Designing a minibinder against a cyclophilin-like protein

The binder covers a patch of strands and loops on a cyclophilin-like domain-containing protein from Lactobacillaceae. Aromatic and aliphatic side chains lie there among arginines and glutamates, offering both nonpolar surface and partners for salt bridges.

Target sequence: MTKVTINMNGQTLEADFNNSDTAQALLNHFPLNVKMMNLYSREMTYRFNEKLPAKKAKTSGYKVGDIAYWTPRHSFVIFYKQTGEIISDLQIVGHISSDVSIFDGVGNTTMQFK

Starting binder, 92 residues: MLRVILMLAEQLADSIEAGDDDVAEHMMHRLYDNVYEYYYNGVHRSERVRDMARQVMELLKEILDDPETYEEKKEELLELVEELIEAVREVQ

Predicted complex (target, then binder):
């Protein structure tokens, strides 16, 4: 597990990234300072211009606090609410141990990952 | 399942109407996964909902397989998605 610090609007969150090849490829982009889209009151997402290495997808769903790479749109995603949505081609790369409900209502916002 | 489909369909319809192609493409993938699961593996208590889910699923697959067709098909997609929304709301 690799620890990552996330900063947003003066707040700090802590995440653990796993040892998957996708997670390691994502960590190679850090430090990352990007505008994240807040979609559907359930996820913060950023789309890379280029695909990351992604192997066979895990078949499990996602949990609140999960960090993932979504292959079809090269998307780096943080899930902060569970809706029961089915999402194909999702690679779970990490998890935020801090309270992610802070993302609800913030709109699109700049986040730093280090 | 139908609550998730309703939310995704509403967001797709809104993004098409707003001309937000980036969000629309995102939503097409998400709605497709859920109407697919509903159609093949869901509990079908409404034939109208099942038939609309199939039609939306099939058109989404056409567009996702050939994204260049989105502009020519997006008005048909919006029409079908709005019919799906209506059908789901009637049974909620």
């Amino acid at each position: 597990m690799t620890k990552v610090t996330i900063n947003m609007n003066g707040q700090t969150l802590e995440a653990d990234f796993n040892n998957s090849d996708t997670a390691q490829a994502l960590l190679n982009h850090f430090p990352l300072n990007v505008k994240m889209m807040n979609l559907y009151s359930r996820e913060m997402t950023y789309r890379f211009n280029e695909k990351l290495p992604a192997k066979k997808a895990k078949t499990s769903g996602y949990k609140v606090g999960d960090i993932a790479y979504w292959t079809p749109r090269h998307s780096f995603v943080i899930f902060y609410k569970q809706t029961g949505e089915i999402i194909s081609d999702l690679q779970i790369v990490g998890h935020i141990s801090s309270d992610v409900s802070i993302f609800d209502g913030v709109g699109n916002t700049t986040m730093q990952f280090k | 399942m139908l609550r998730v489909i309703l939310m995704l369909a509403e967001q797709l319809a809104d993004s098409i109407e707003a001309g937000d192609d980036d969000v629309a493409e995102h939503m097409m993938h998400r709605l497709y996964d859920n109407v697919y699961e509903y159609y093949y593996n869901g509990v079908h208590r409404s034939e109208r909902v099942r038939d609309m889910a199939r039609q939306v699923m099939e058109l989404l697959k056409e567009i996702l397989d050939d994204p260049e067709t989105y502009e020519e098909k997006k008005e048909e997609l919006l029409e079908l998605v709005e019919e799906l929304i209506e059908a789901v709301r009637e049974v909620q």

The binder's first helix touches target Tyr40 and the loop from Thr83 to Glu85. Its second helix runs from target Arg47 and Arg73, across Trp70, to Ile86 and Ser88. All structures and binding outcomes here come from computation, and none from measurement. Each round alters the working design, the best so far, and only changes that improve it are carried forward.

Q: What does glutamine in place of His26, in the second helix, do?

A: Predicted affinity stays about level, so histidine remains. Its ring lies against target Leu39, Tyr40 and Trp70. Glutamine keeps the Trp70 contact and hydrogen-bonds to Tyr40 and Arg47, apparently an even trade of packing for polar bonds.

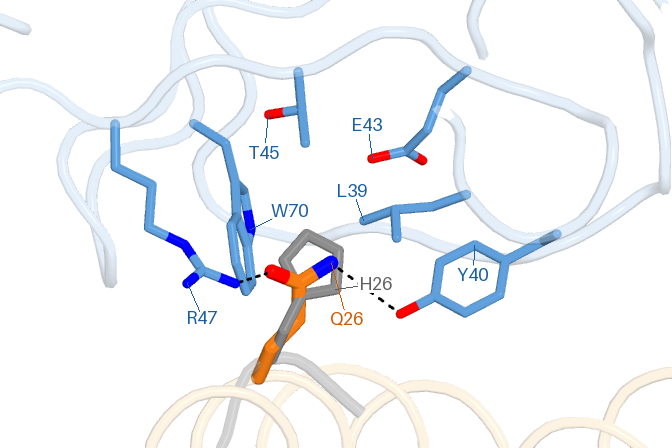
Glutamine in place of His26 near target Tyr40, Arg47 and Trp70, with the old side chain gray, the new one orange and target residues blue. These views use one predicted model apiece and draw its polar contacts as dashes; the text counts only contacts that most of the models share.

Q: What about isoleucine in place of both Leu8 and Val23, with asparagine in place of Arg30?

A: The predicted loss is large, and the binder cannot be placed reliably. Leu8 ordinarily touches target Glu85, while Val23 grazes Tyr40. Arg30 forms salt bridges with target Glu43 and Glu85, which short, neutral asparagine cannot do. That makes it a likely cause, though the changes are not separated.

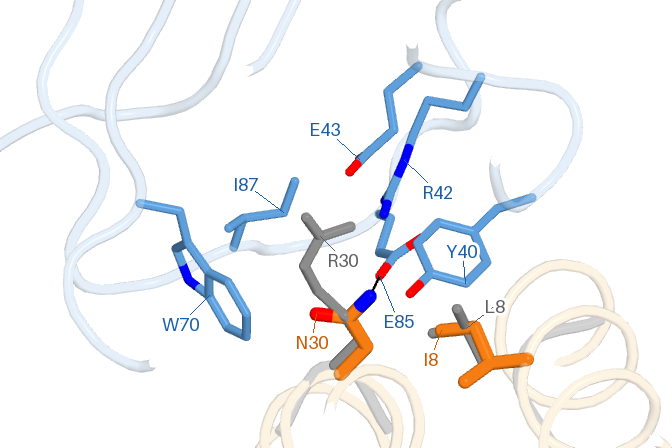
Asparagine in place of Arg30 and isoleucine in place of Leu8, with target Glu43, Trp70 and Glu85.

Q: How does glutamine fare in place of Asp22, in the second helix?

A: Computed binding goes down. Aspartate pairs with target Arg47 and Arg73, whereas neutral glutamine only brushes Met37 and Arg47. Binder Glu25 picks up a salt bridge to Arg47, seemingly too little to compensate.

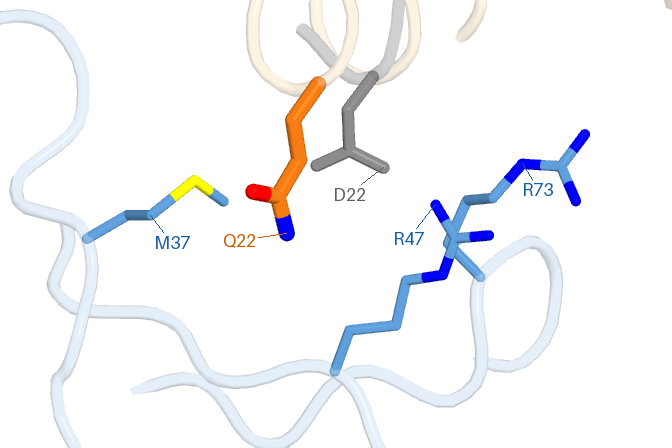
Glutamine in place of Asp22 beside target Met37, Arg47 and Arg73.

Q: And glutamate in place of Asp14, in the first helix?

A: The prediction hardly moves, and aspartate stays. Neither acid makes lasting contact with the target.

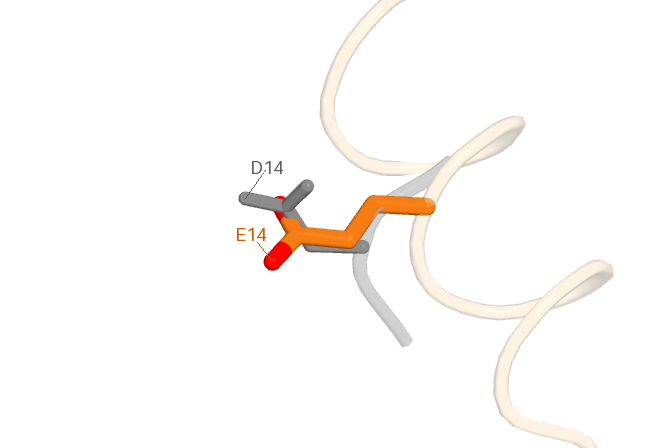
Glutamate in place of Asp14, with no target residue near enough to draw.

Q: What happens with glutamate in place of Gln11, also in the first helix?

A: Predicted affinity rises sharply, and this becomes the working design. Both side chains rest on target Tyr40, so that contact does not explain the gain. Elsewhere, binder Leu8 and Arg30 now engage Tyr40 and His26 hydrogen-bonds to target Arg47, while Asn34 loses its packing against target Ile86. The added negative charge may suit this arginine-bearing surface.

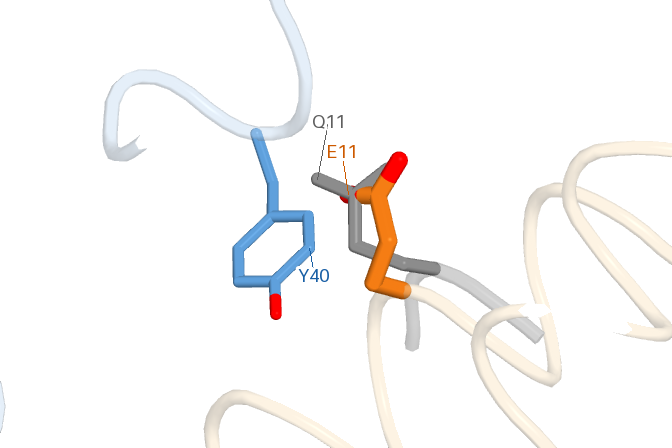
Glutamate in place of Gln11 beside target Tyr40.

Q: What does glutamate do in place of Asp22?

A: It comes out far behind in the prediction. Glutamate touches target Met37 and keeps the salt bridge to Arg47, but loses the one to Arg73. Binder His29 also slips off that arginine. With charge unchanged, aspartate's shorter reach seems to matter.

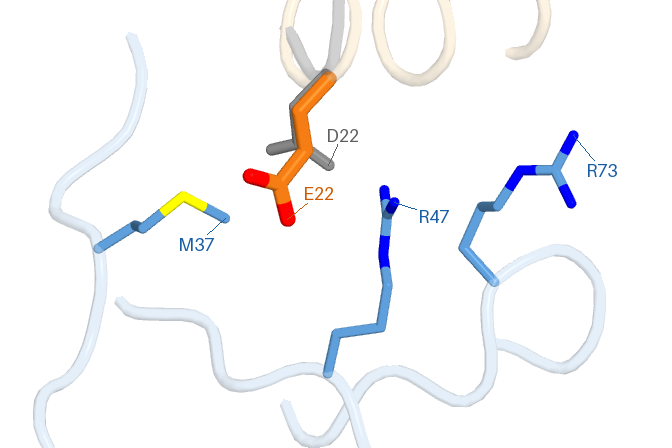
Glutamate in place of Asp22 near target Met37, Arg47 and Arg73.

Q: What follows from leucine in place of Glu25, glutamine in place of Arg30 and methionine in place of Asn34?

A: Computed binding drops steeply, with no dependable pose. These second-helix changes remove the charges that pair Glu25 with target Arg73 and Arg30 with target Glu43 and Glu85, plus the amide that bonds to the target's Ile86 backbone. Replacing Arg30 is again a suspect, but again it is not isolated.

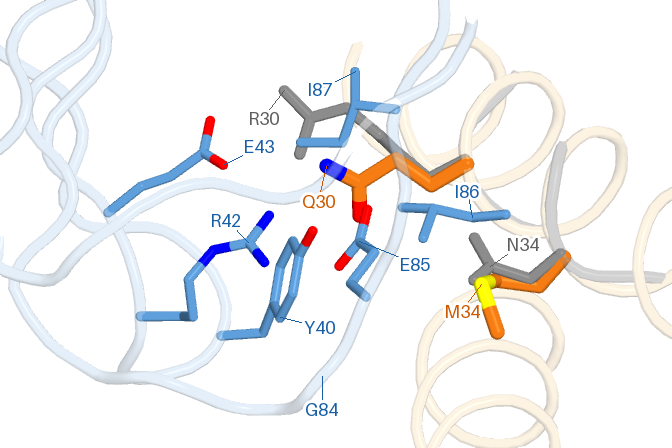
Glutamine in place of Arg30 and methionine in place of Asn34, overlaid on the earlier pose near target Glu43, Glu85 and Ile86.

Q: What about alanine in place of Leu6, tyrosine in place of His29 and asparagine in place of Asp66?

A: This round gives a predicted gain, and all three are kept. Positions 6, in the first helix, and 66, in a loop, have no steady target contact. Tyrosine meets target Trp70, Pro72 and Arg73 as histidine does, perhaps covering them better with its larger ring. Binder Glu11 also gains a salt bridge to target Arg42 and a backbone hydrogen bond with Tyr40, although Leu8 and Arg30 let go of Tyr40.

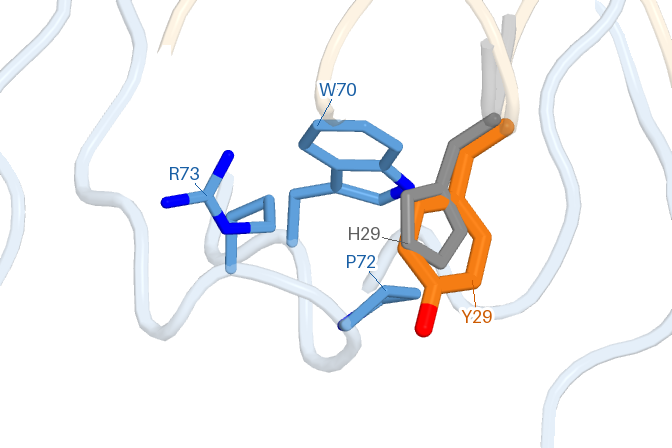
Tyrosine in place of His29 beside target Trp70, Pro72 and Arg73.

Q: How do leucine in place of Val23, glutamine in place of Asp33 and valine in place of Glu37 fare?

A: The variant is expected to be a much weaker binder. Along the second helix, position 23 shifts from target Tyr40 to Leu39, and valine scarcely reaches target Ile86, where glutamate packs. Asp33 hydrogen-bonds to both the backbone and side chain of target Ser88, but glutamine keeps only the backbone bond. Binder Glu11 also loses its salt bridge. Any of these could contribute.

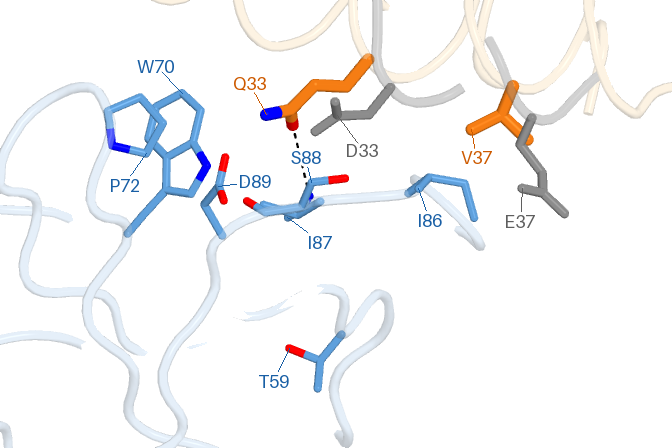
Glutamine in place of Asp33 and valine in place of Glu37 near target Ile86, Ile87 and Ser88.

Q: What comes of glutamate in place of Ser15, glycine in place of Asp22 and asparagine in place of His26?

A: Predicted affinity falls. Position 15 grazes target Tyr40 either way. Glycine retains a backbone hydrogen bond with target Arg73 but cannot form aspartate's salt bridges. Asparagine bonds to target Arg47 and Arg73 while giving up histidine's packing against Leu39 and Trp70. The losses appear to outweigh the additions.

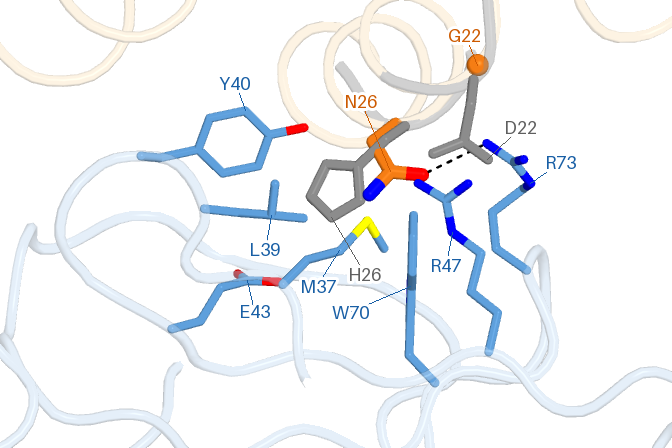
Asparagine in place of His26 and glycine in place of Asp22 near target Arg47, Trp70 and Arg73.

Q: And serine in place of Met7, phenylalanine in place of Leu8 and glutamine in place of Glu11?

A: A large predicted loss follows, leaving no trustworthy pose. In the working design, Met7 and Leu8 lie against target Thr83 and Glu85, and Glu11 pairs with target Arg42. Undoing the earlier glutamate change probably contributes, and the resized neighbors may too.

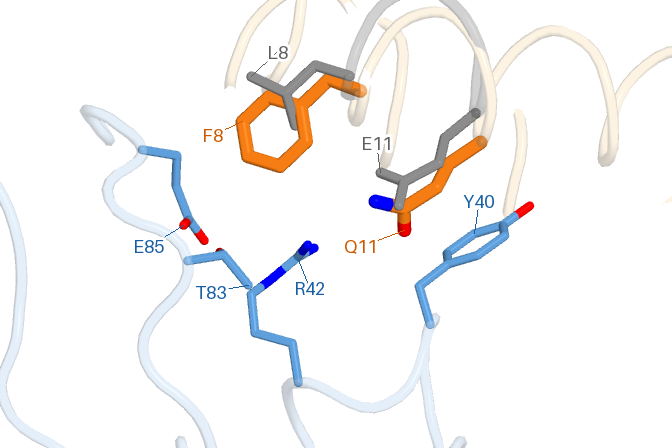
Phenylalanine in place of Leu8 and glutamine in place of Glu11, with target Tyr40, Arg42 and Glu85.

Q: What happens with aspartate in place of Ser15, leucine in place of Val23 and serine in place of Glu37?

A: The trio comes out ahead in the prediction and joins the working design. Where Ser15 only brushes target Tyr40, aspartate packs against it and hydrogen-bonds to it. Leu23 reaches target Leu39 and makes a backbone hydrogen bond with Tyr40. This fuller hold plausibly offsets Ser37's fainter contact with target Ile86. Since Leu23 and a shorter residue 37 are tolerated here, suspicion for their earlier loss leans toward the Asp33 change.

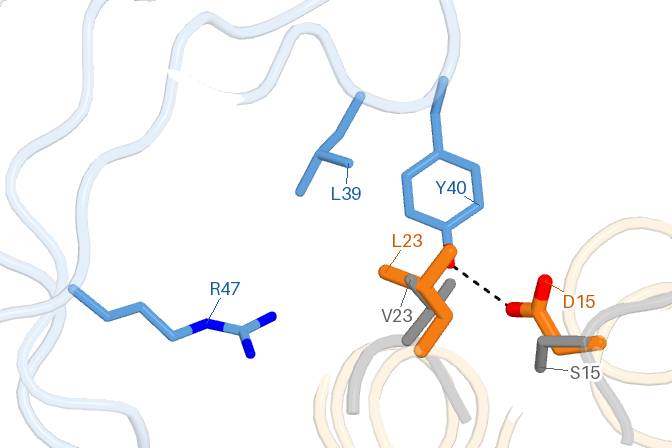
Leucine in place of Val23 and aspartate in place of Ser15 beside target Leu39 and Tyr40.

Q: What about asparagine in place of Arg3, alanine in place of Leu8 and phenylalanine in place of His26?

A: Computed binding goes far down. Position 3 loses a faint touch on target Thr83, and little alanine cannot hold Leu8's contact with target Glu85. Phenylalanine keeps histidine's target partners, Tyr40 and Trp70, and adds Leu39, yet binder Asp15, Asp22 and Leu23 each lose a contact. Lost packing or a bulkier ring could be responsible.

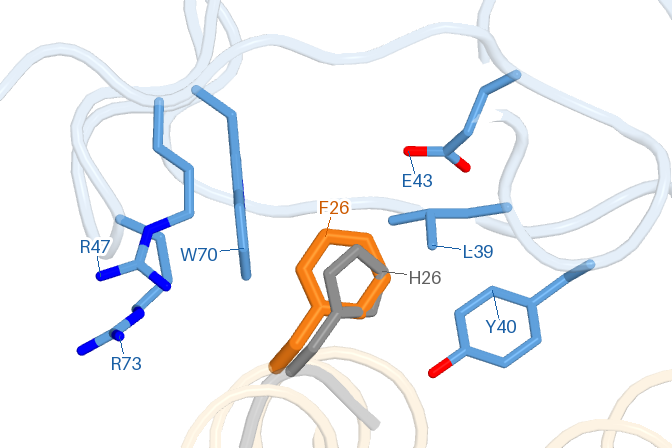
Phenylalanine in place of His26 among target Leu39, Tyr40 and Trp70.

Q: How do threonine in place of Val4, lysine in place of Glu17 and alanine in place of Val35 fare?

A: Predicted binding is essentially unchanged, and none is kept. Threonine, shaped much like valine, still rests on target Gly84 and Glu85, and adds a hydrogen bond to the Thr83 backbone without evident benefit. The other two positions stay clear of the target.

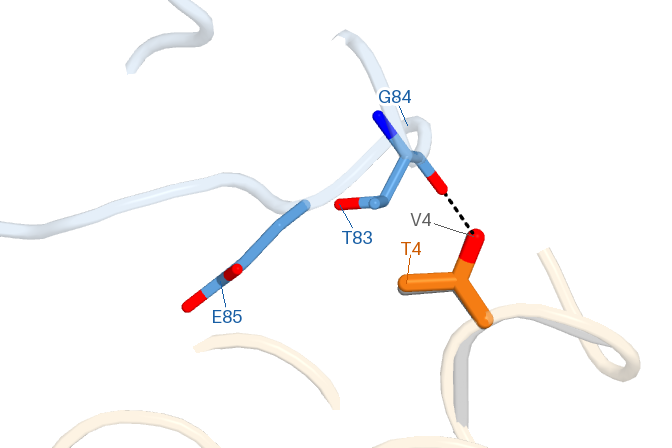
Threonine in place of Val4 beside target Thr83, Gly84 and Glu85.

Q: What does arginine do in place of Glu11?

A: It is expected to make a weaker binder. Arginine still lies against target Tyr40 and bonds to its backbone, but the salt bridge to Arg42 disappears, and binder Asp15 and Leu23 loosen their hold on Tyr40. This single change supports a preference for negative charge here.

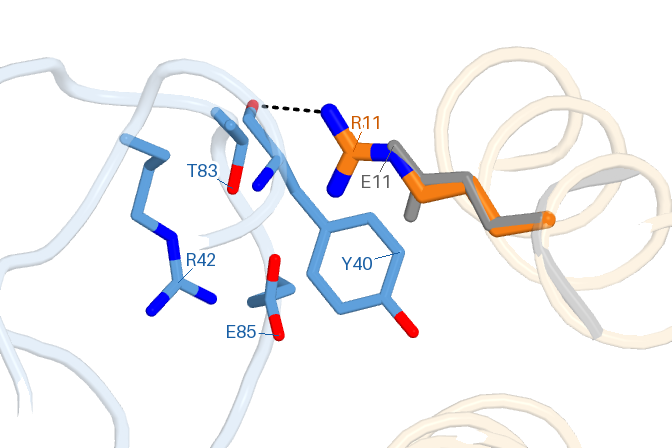
Arginine in place of Glu11 near target Tyr40 and Arg42.

Q: What comes of isoleucine in place of Glu11, tryptophan in place of Tyr29 and serine in place of Asn34?

A: Predicted affinity falls a long way. Isoleucine touches target Tyr40 but cannot pair with Arg42, and the shorter serine loses asparagine's bond to the target's Ile86 backbone. Binder Asp15 also loses its grip on Tyr40. Tryptophan keeps tyrosine's partners, so its own effect is unclear.

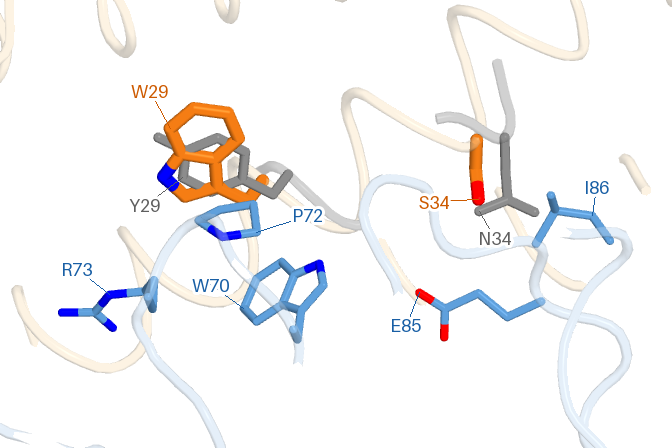
Tryptophan in place of Tyr29 and serine in place of Asn34 near target Trp70, Pro72 and Ile86.

Q: What happens with alanine in place of Val4, glutamine in place of Glu11 and lysine in place of Asp15?

A: These first-helix changes bring a large predicted loss. Alanine gives up valine's packing against target Gly84 and Glu85. Glutamine reduces the salt bridge with target Arg42 to a hydrogen bond, and lysine only skims Tyr40, where aspartate bonds. All three may contribute.

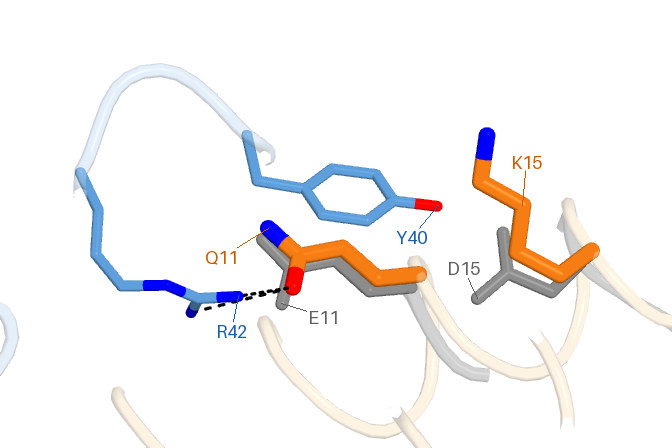
Glutamine in place of Glu11 and lysine in place of Asp15 beside target Tyr40 and Arg42.

The best design overall carries Ala6, Glu11, Asp15, Leu23, Tyr29, Ser37 and Asn66. It is expected to be a much stronger binder than the start, and its interface is modelled with confidence.

Final sequence: MLRVIAMLAEELADDIEAGDDDLAEHMMYRLYDNVYSYYYNGVHRSERVRDMARQVMELLKEILDNPETYEEKKEELLELVEELIEAVREVQ

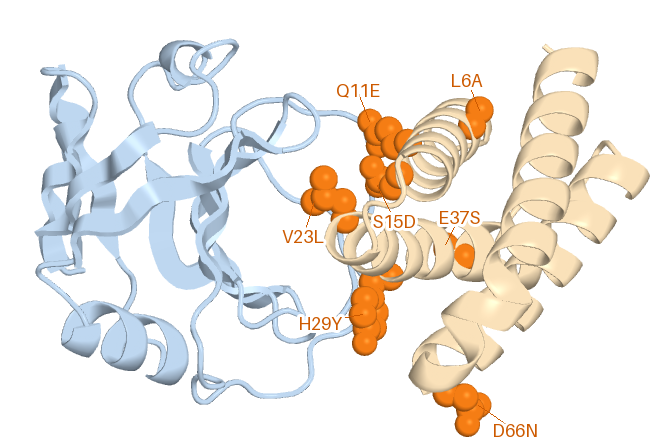
The whole final complex, with the target pale blue, the binder pale orange and side chains that differ from the start as orange spheres.

The predictions favor acids facing this target's arginines. The clearest evidence is for glutamate at binder position 11, beside target Arg42, and aspartate specifically at 22, between target Arg47 and Arg73. Grouped changes support binder Asp15 and Leu23 around target Leu39 and Tyr40, and tyrosine at 29 against target Trp70 and Pro72.

Less directly, they favor keeping binder Arg30 for the target's glutamates, Asp33 and Asn34 for hydrogen bonds to the loop at Ile86 and Ser88, and nonpolar bulk at binder positions 7 and 8. Histidine or glutamine serves at 26, and valine or threonine at 4. The predictions advise against neutralizing or reversing the charge at 11, lengthening or neutralizing the acid at 22, and trading established salt bridges for hydrogen bonds or extra packing.